# A nanobody against the GIY-YIG domain of Coxiella burnetii UvrC

A surface that combines helices, a loop and the edge of a β-strand poses a mixed chemical problem. A binder must cover nonpolar side chains, accommodate charged ones and find partners for backbone groups that would otherwise face water. Here the surface belongs to the GIY-YIG domain of UvrABC system protein C from Coxiella burnetii, and the binder is a nanobody. All structures and outcomes below are computed predictions, with no binding measurements behind them.

Target sequence: TGSGVYQMQDAQGKVIYVGKARNLQKRVSSYFRRQLDSKTQAMMAQVQSIQTTITRNENEALLLEASFIKQFRPRYNV

Starting nanobody: QVQLVESGGGLVQAGGSLRLSCAASGFTSNIIYMGWYRQAPGKQRELVAAITSGGDTDYADFVEGRFTISRGNAKNTVYLQMNSLSVEDTAVYYCATSQRMTATTYVMYWGQGTQVTVSS

Predicted structure:
């Protein structure tokens, strides 16, 4: 898979985290392993679904990520 | 859709053992991982153990070697063998799966949970 942005949603459909990756499939799969810090593990326990959006390149992913963070103000983004 | 049914919970004395089972039915292709979470009253749900489709296992630090996750022969069933239980292990235990549903969507499926109560 290619680069892009992912949105993590809780059981109510609220976007609780937005991230970007150079390889979406690898990045998303890594969240299902125990080797996450405690904050990230707590976040994953609330996730119901993850939606990805493929972009043409990393620059587009960066801009889209910023736009989604501004729009959704996700709880787990700083 | 996947349905997850947990069984094997109950009341047990401290120091005792329980074996939890989780059977998945429906479509089970593209499962990335299966695992067990627990939630004690007033606390957040936390990971206990996970197993990937390739058989790699991960355990939370609090398990301290006492629990073992495994998969059945058909790979639609996971087990959690819990030994040396203590009162701190009292919680509702949930089976969970992670599946890639489409090229762009990953979904977590959760069971209804099974109560484990450890008495002193």
């Amino acid at each position: 898979t290619g680069s892009g942005v992912y949105q993590m949603q809780d059981a109510q459909g609220k976007v609780i985290y937005v991230g970007k990756a150079r390889n979406l499939q690898k990045r998303v799969s890594s969240y299902f392993r125990r080797q996450l810090d405690s904050k990230t593990q707590a976040m994953m326990a609330q996730v119901q679904s993850i939606q990805t959006t493929i972009t043409r390149n990393e620059n587009e992913a960066l801009l889209l990520e910023a736009s989604f963070i501004k729009q959704f103000r996700p709880r787990y983004n700083v | 859709q996947v349905q997850l049914v947990e069984s094997g919970g109950g009341l047990v004395q401290a120091g005792g053992s329980l074996r939890l089972s989780c059977a998945a039915s429906g479509f089970t292709s593209n499962i990335i991982y299966m695992g067990w979470y627990r939630q004690a009253p007033g606390k957040q749900r936390e990971l206990v153990a996970a197993i990937t489709s390739g058989g790699d296992t991960d355990y939370a630090d609090f398990v301290e070697g006492r629990f073992t996750i495994s998969r059945g022969n058909a790979k639609n069933t996971v087990y959690l063998q819990m030994n040396s239980l203590s009162v701190e292990d009292t919680a509702v235990y949930y089976c969970a799966t992670s599946q890639r549903m489409t090229a762009t969507t990953y979904v977590m499926y959760w069971g209804q949970g099974t109560q484990v109560t450890v008495s002193s």

Numbering runs sequentially along each chain and follows no antibody scheme. Mutations are always in the binder, and target residues are labelled as such. In the starting design, which is the first lead, the CDR3 backbone pairs with the target strand at Q48, I50 and T52. Binder Y33, S98 and M108 gather around target F32, while binder D58 forms a salt bridge with target R33.

## S98L and M108I

With S98L and M108I, both in CDR3, the design is predicted to bind far better than the start. Serine 98 touches target F32, whereas leucine also reaches target V28. Isoleucine 108 keeps the contact with target F32 and the backbone bonds to target Q48, and shifts its side-chain packing from Q48 to V47. Binder Y37 gains a hydrogen bond to the target F32 backbone. Fuller burial of a nonpolar patch is the likely benefit, though neither mutation can be credited alone. This design becomes the current lead.

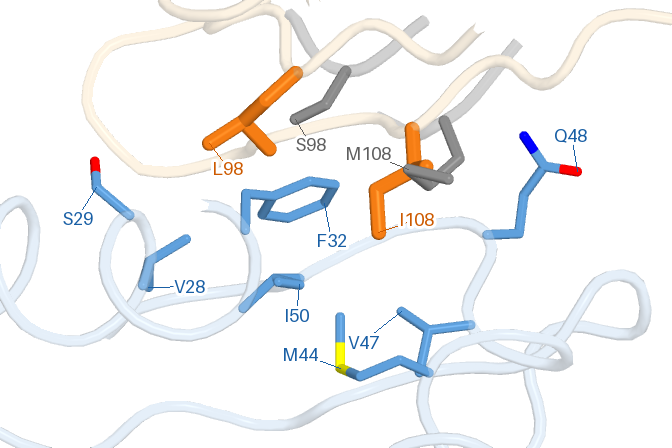
S98L and M108I near target V28, F32 and V47, with old side chains in gray, new ones in orange and target residues in blue. These views use one predicted model apiece and draw its polar contacts as dashes; the text counts only contacts that most of the models share.

## D58N and I108L

Computed binding goes down with D58N and I108L. In CDR2, neutral asparagine trades the salt bridge to target R33 for a hydrogen bond to its backbone. Leucine 108 still meets target F32 and V47 and adds I50, so the lost charge pair seems the likelier cause.

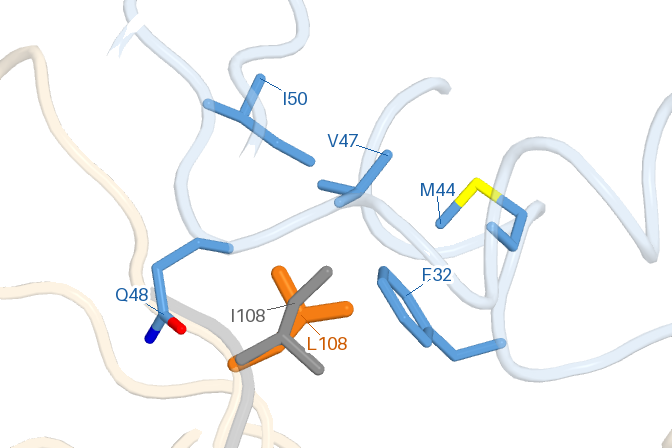
I108L beside target F32, V47 and I50.

## Y106Q and I108L

The calculation strongly disfavors Y106Q with I108L. In the current lead, this CDR3 tyrosine lies against target Q25, V28 and T52 and hydrogen-bonds to Q25, spanning helix and strand. Glutamine keeps only the backbone pairing with target I50, and leucine 108 loses target V47. Removing the broad ring probably leaves much of that surface uncovered.

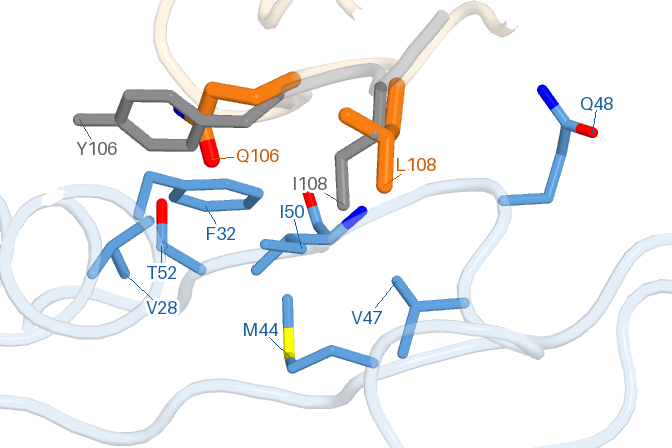
Y106Q and I108L with target V28, F32, I50 and T52.

## Y33W and R100N

The design carrying Y33W and R100N is expected to be a much weaker binder. In CDR1, tryptophan stays on target F32 and bonds to its backbone, but gives up the tyrosine's contact with target R33. The salt bridge from binder D58 and the hydrogen bond from binder Y37 disappear too, perhaps because the larger ring displaces its neighbors. In CDR3, the short asparagine loses arginine's bond to target Q25, so either mutation may contribute.

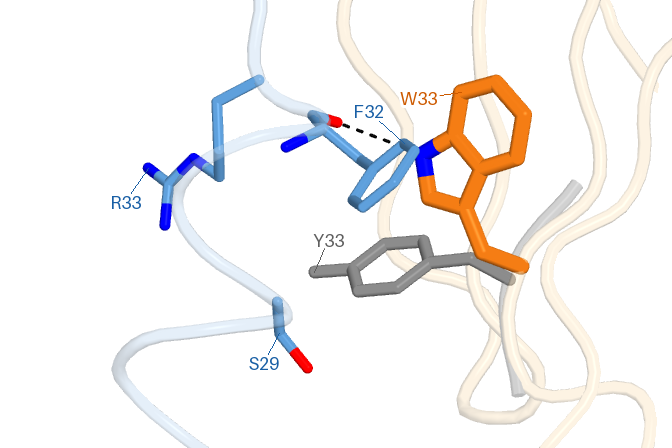
Y33W beside target S29, F32 and R33.

## D58Q and I108Y

D58Q with I108Y is far inferior by the score. Glutamine still rests on target R33 and bonds to its backbone, but cannot form a salt bridge. Tyrosine 108 retains target F32 while losing V47, and the binder framework lets go of target Q35. The missing charge and the bulkier side chain plausibly both cost something.

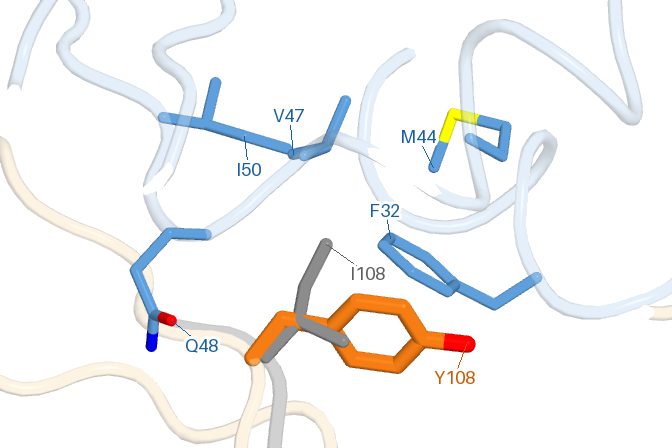
I108Y among target F32, M44 and V47.

## V107Y and I108A

V107Y and I108A leave computed binding about the same. Valine 107 only grazes the target strand, while tyrosine settles against target S49. Alanine 108 loses target V47 but keeps F32 and the backbone bonds to Q48. Position 108 may need little bulk, or the tyrosine may offset its loss. The current lead stays.

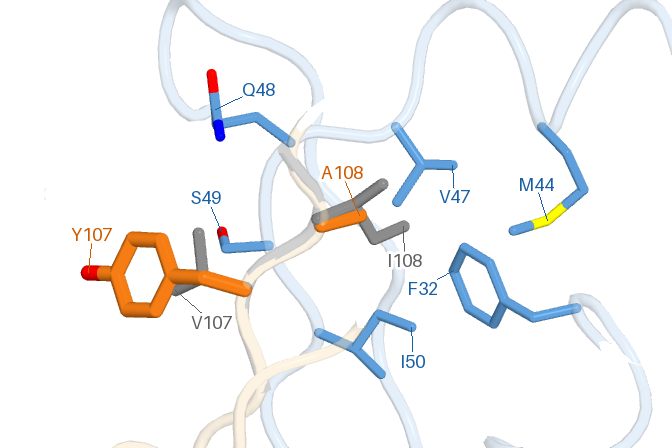
V107Y and I108A near target F32, Q48 and S49.

## T104L and T105L

The CDR3 pair T104L and T105L scores about level with the current lead and is not kept. Leucine 104 preserves the backbone pairing with target T52 and adds side-chain contact with target T52 and I54. Leucine 105 still leans on target Q51, without threonine's hydrogen bond. Such tolerance fits a segment held mainly through its backbone.

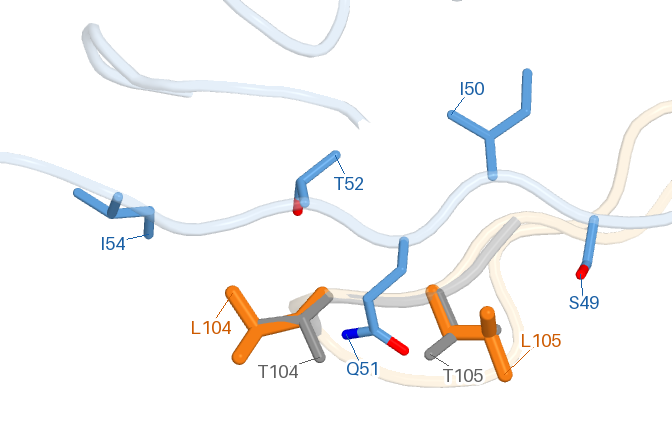
T104L and T105L along target Q51, T52 and I54.

## L98I and Y106Q

L98I with Y106Q is predicted to bind far worse. The binder cannot be placed reliably, so its new contacts are unknown. Both original side chains touch target V28, and removing the ring while moving the branch point at position 98 may undermine their shared packing.

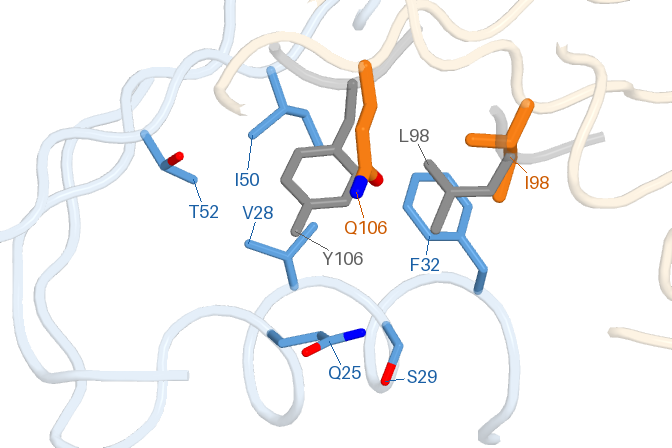
L98I and Y106Q with target Q25, V28 and F32.

## T105I and I108V

The calculation is essentially indifferent to T105I and I108V, and the current lead stands. Isoleucine 105 gives up the hydrogen bond to target Q51 and only brushes the strand. Valine 108 loses target V47 but holds F32 and the backbone pairing with Q48. The lost contacts appear dispensable.

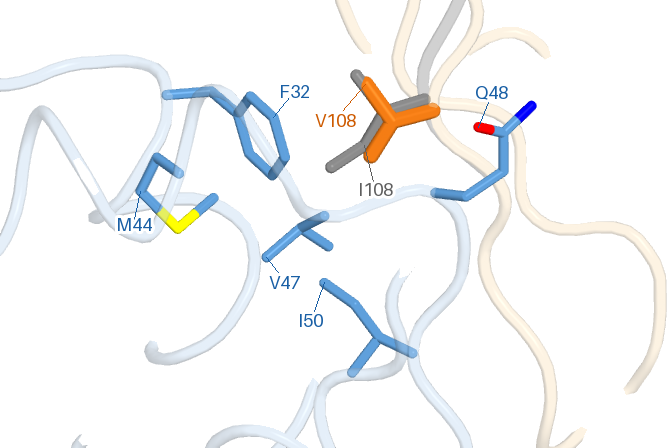
I108V beside target F32, V47 and Q48.

## R100F and Y106P

Computed binding falls sharply with R100F and Y106P. Phenylalanine replaces the hydrogen bond to target Q25 with packing against Q25 and V28. Proline touches target V28, I50 and T52, but the backbone pairing with I50 is gone and the binder shifts position. Proline has no amide hydrogen to donate, which probably makes it a poor partner for a strand edge.

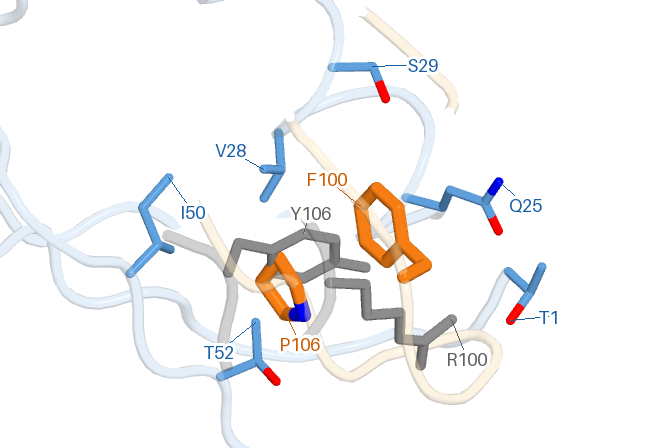
R100F and Y106P near target Q25, V28, I50 and T52.

## R100Q and V107Y

With R100Q and V107Y, predicted binding is about unchanged, and neither is carried forward. Glutamine scarcely reaches target Q25, which loses its hydrogen bonds from both binder R100 and Y106. Tyrosine 107 lies more fully on target Q48 and S49 than valine does. Either those bonds are worth little or the new packing compensates.

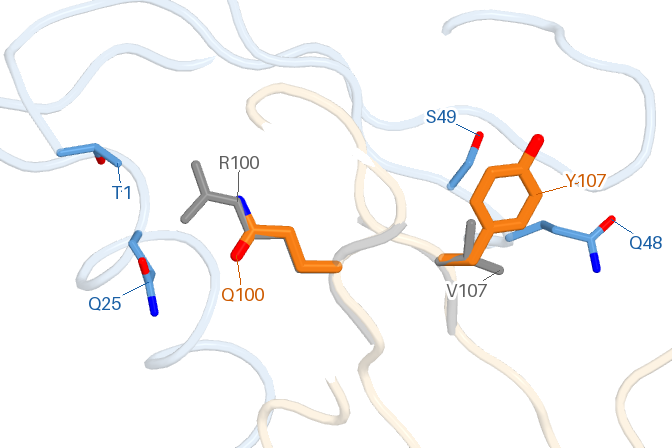
R100Q and V107Y with target Q25, Q48 and S49.

## I32R and I108V

I32R with I108V is neither favored nor disfavored, so the current lead remains. Binder position 32, in CDR1, only skims target Q25 with either side chain, and a charge there can presumably stay in water. Valine 108 again keeps target F32 while losing V47.

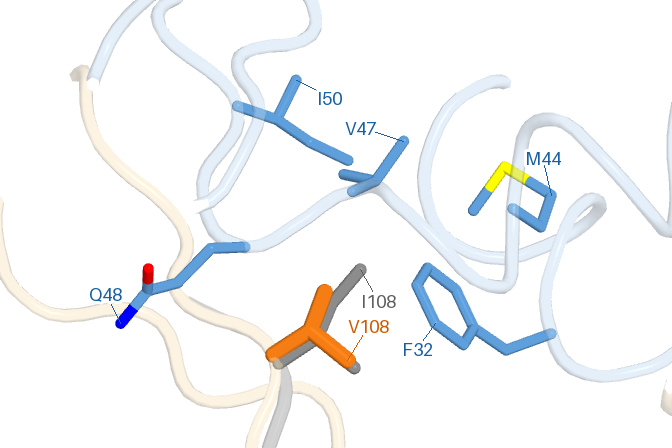
I108V near target F32, V47 and Q48.

## T104H and Y106L

The design with T104H and Y106L is expected to be a weaker binder. Histidine maintains the backbone pairing with target T52. Leucine 106 keeps target V28 and the backbone bond to I50, but loses the tyrosine's contacts with target Q25 and T52. A smaller hydrophobic group seems to replace only part of the ring's coverage.

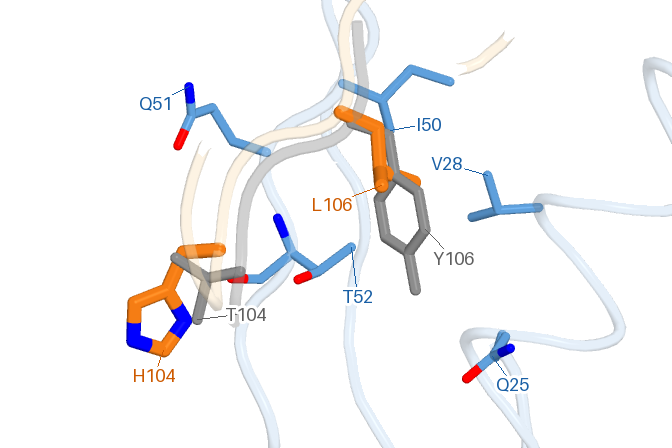
T104H and Y106L beside target Q25, V28 and T52.

## D58E and L98D

D58E with L98D is heavily disfavored by the calculation, and no dependable binding geometry emerges. Aspartate 98 would put a charge where leucine covers target V28 and F32, probably at a high cost in desolvation. Glutamate 58 keeps the charge that pairs with target R33, but this design cannot show whether its extra length is tolerated.

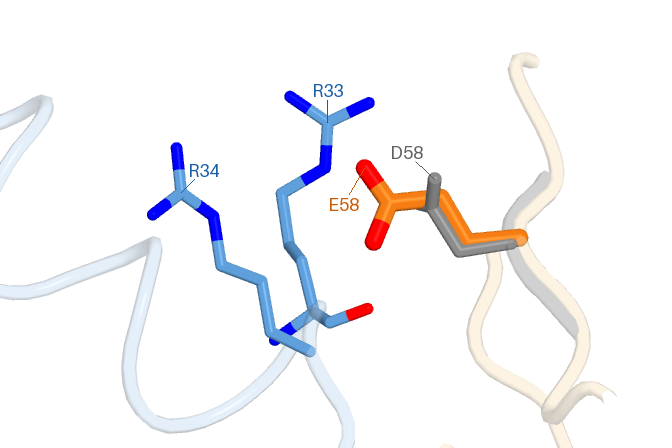
D58E near target R33 and R34, with the variant laid onto the pose of the current lead.

## Q99T and M101P

Computed binding goes up with Q99T and M101P. Neither CDR3 position makes a lasting contact with the target, before or after. Elsewhere, binder Y37 gains packing on target F32, while binder A60 leaves target Q35 and binder Y106 loses its bond to target Q25. These contacts do not explain the gain, although proline and a β-branched threonine might stiffen the loop in a useful shape. Both mutations join the current lead.

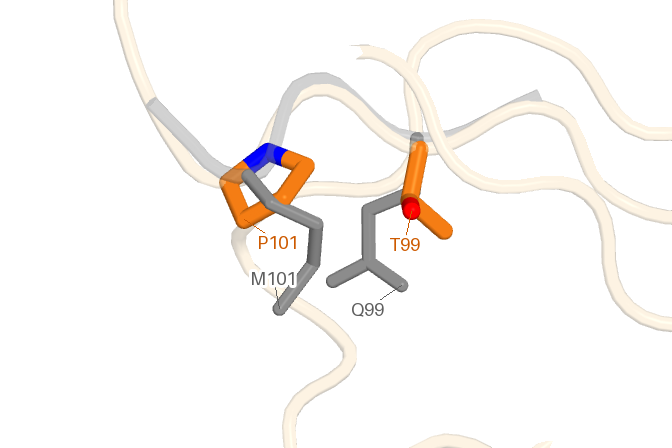
Q99T and M101P, with no target residue close enough to be drawn.

## Y33Q and T105L

Adding Y33Q and T105L gives a design that is superior by the score. Tyrosine 33 in the current lead touches target S29 and R33 and hydrogen-bonds to the latter. Glutamine stays against target R33 and bonds instead to target S29 and the F32 backbone, as suits an amide that can both donate and accept. Leucine 105 keeps contact with target Q51 but drops the hydrogen bond, and binder Q44 gains bonds to target S38. Since T105L appears in a neutral pair above, Y33Q may matter more, but it is not tested alone. Both are carried forward.

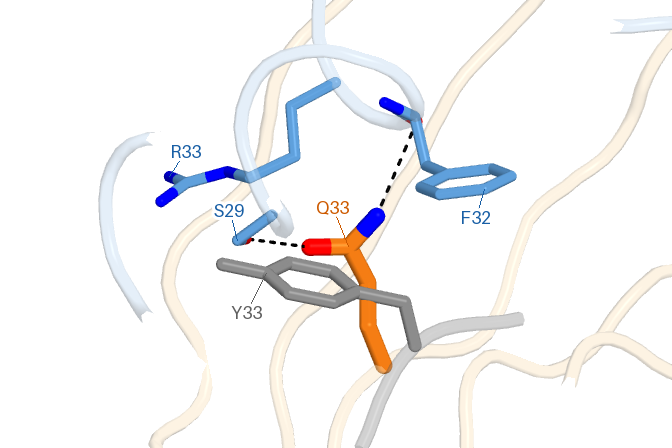
Y33Q beside target S29, F32 and R33.

## L105W and Y106N

L105W with Y106N is predicted to bind far worse than the current lead. Tryptophan extends the contact at target Q51 to Q9 and S49. Asparagine bonds to target Q25 and retains V28 and the I50 backbone pairing, but loses the ring's packing on target Q25 and T52. Hydrogen bonds from binder Q33 to target S29 and from binder T104 to target Q51 also vanish. The missing tyrosine is again a likely cause, though the bulky tryptophan may share responsibility.

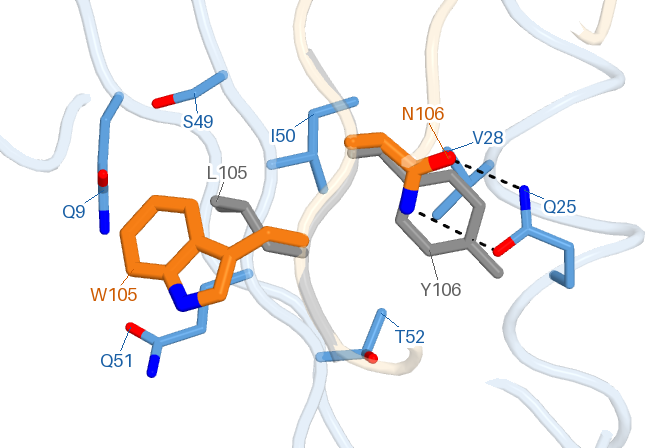
L105W and Y106N with target Q9, Q25, V28, Q51 and T52.

## The final design and what the target wants

The best design carries Y33Q, S98L, Q99T, M101P, T105L and M108I. It is predicted to bind far better than the start, and its interface is modelled with confidence.

Final nanobody: QVQLVESGGGLVQAGGSLRLSCAASGFTSNIIQMGWYRQAPGKQRELVAAITSGGDTDYADFVEGRFTISRGNAKNTVYLQMNSLSVEDTAVYYCATLTRPTATLYVIYWGQGTQVTVSS

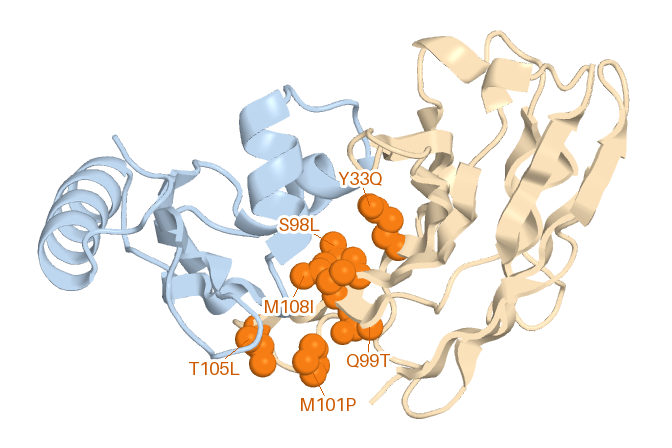
The whole final complex, with the target in pale blue, the binder in pale orange and side chains that differ from the start as orange spheres.

The predictions favor a CDR3 whose backbone at positions 104, 106 and 108 pairs with target T52, I50 and Q48. They favor tyrosine at binder position 106 to span helix and strand, and leucine at 98 with a compact aliphatic residue at 108 to cover target F32. The preferred polar partners are binder D58, for the charge of target R33, and binder Q33, for hydrogen bonds to the helix. Threonine 99 and proline 101 are favored as a pair without touching the target, while binder positions 32, 104, 105 and 107 accept some variation.

Every design that replaces binder Y106 or D58 is disfavored, as are those with a charge at 98, tryptophan at 33 or tyrosine at 108. These are the changes to avoid, with the caution that each is seen only alongside a second mutation.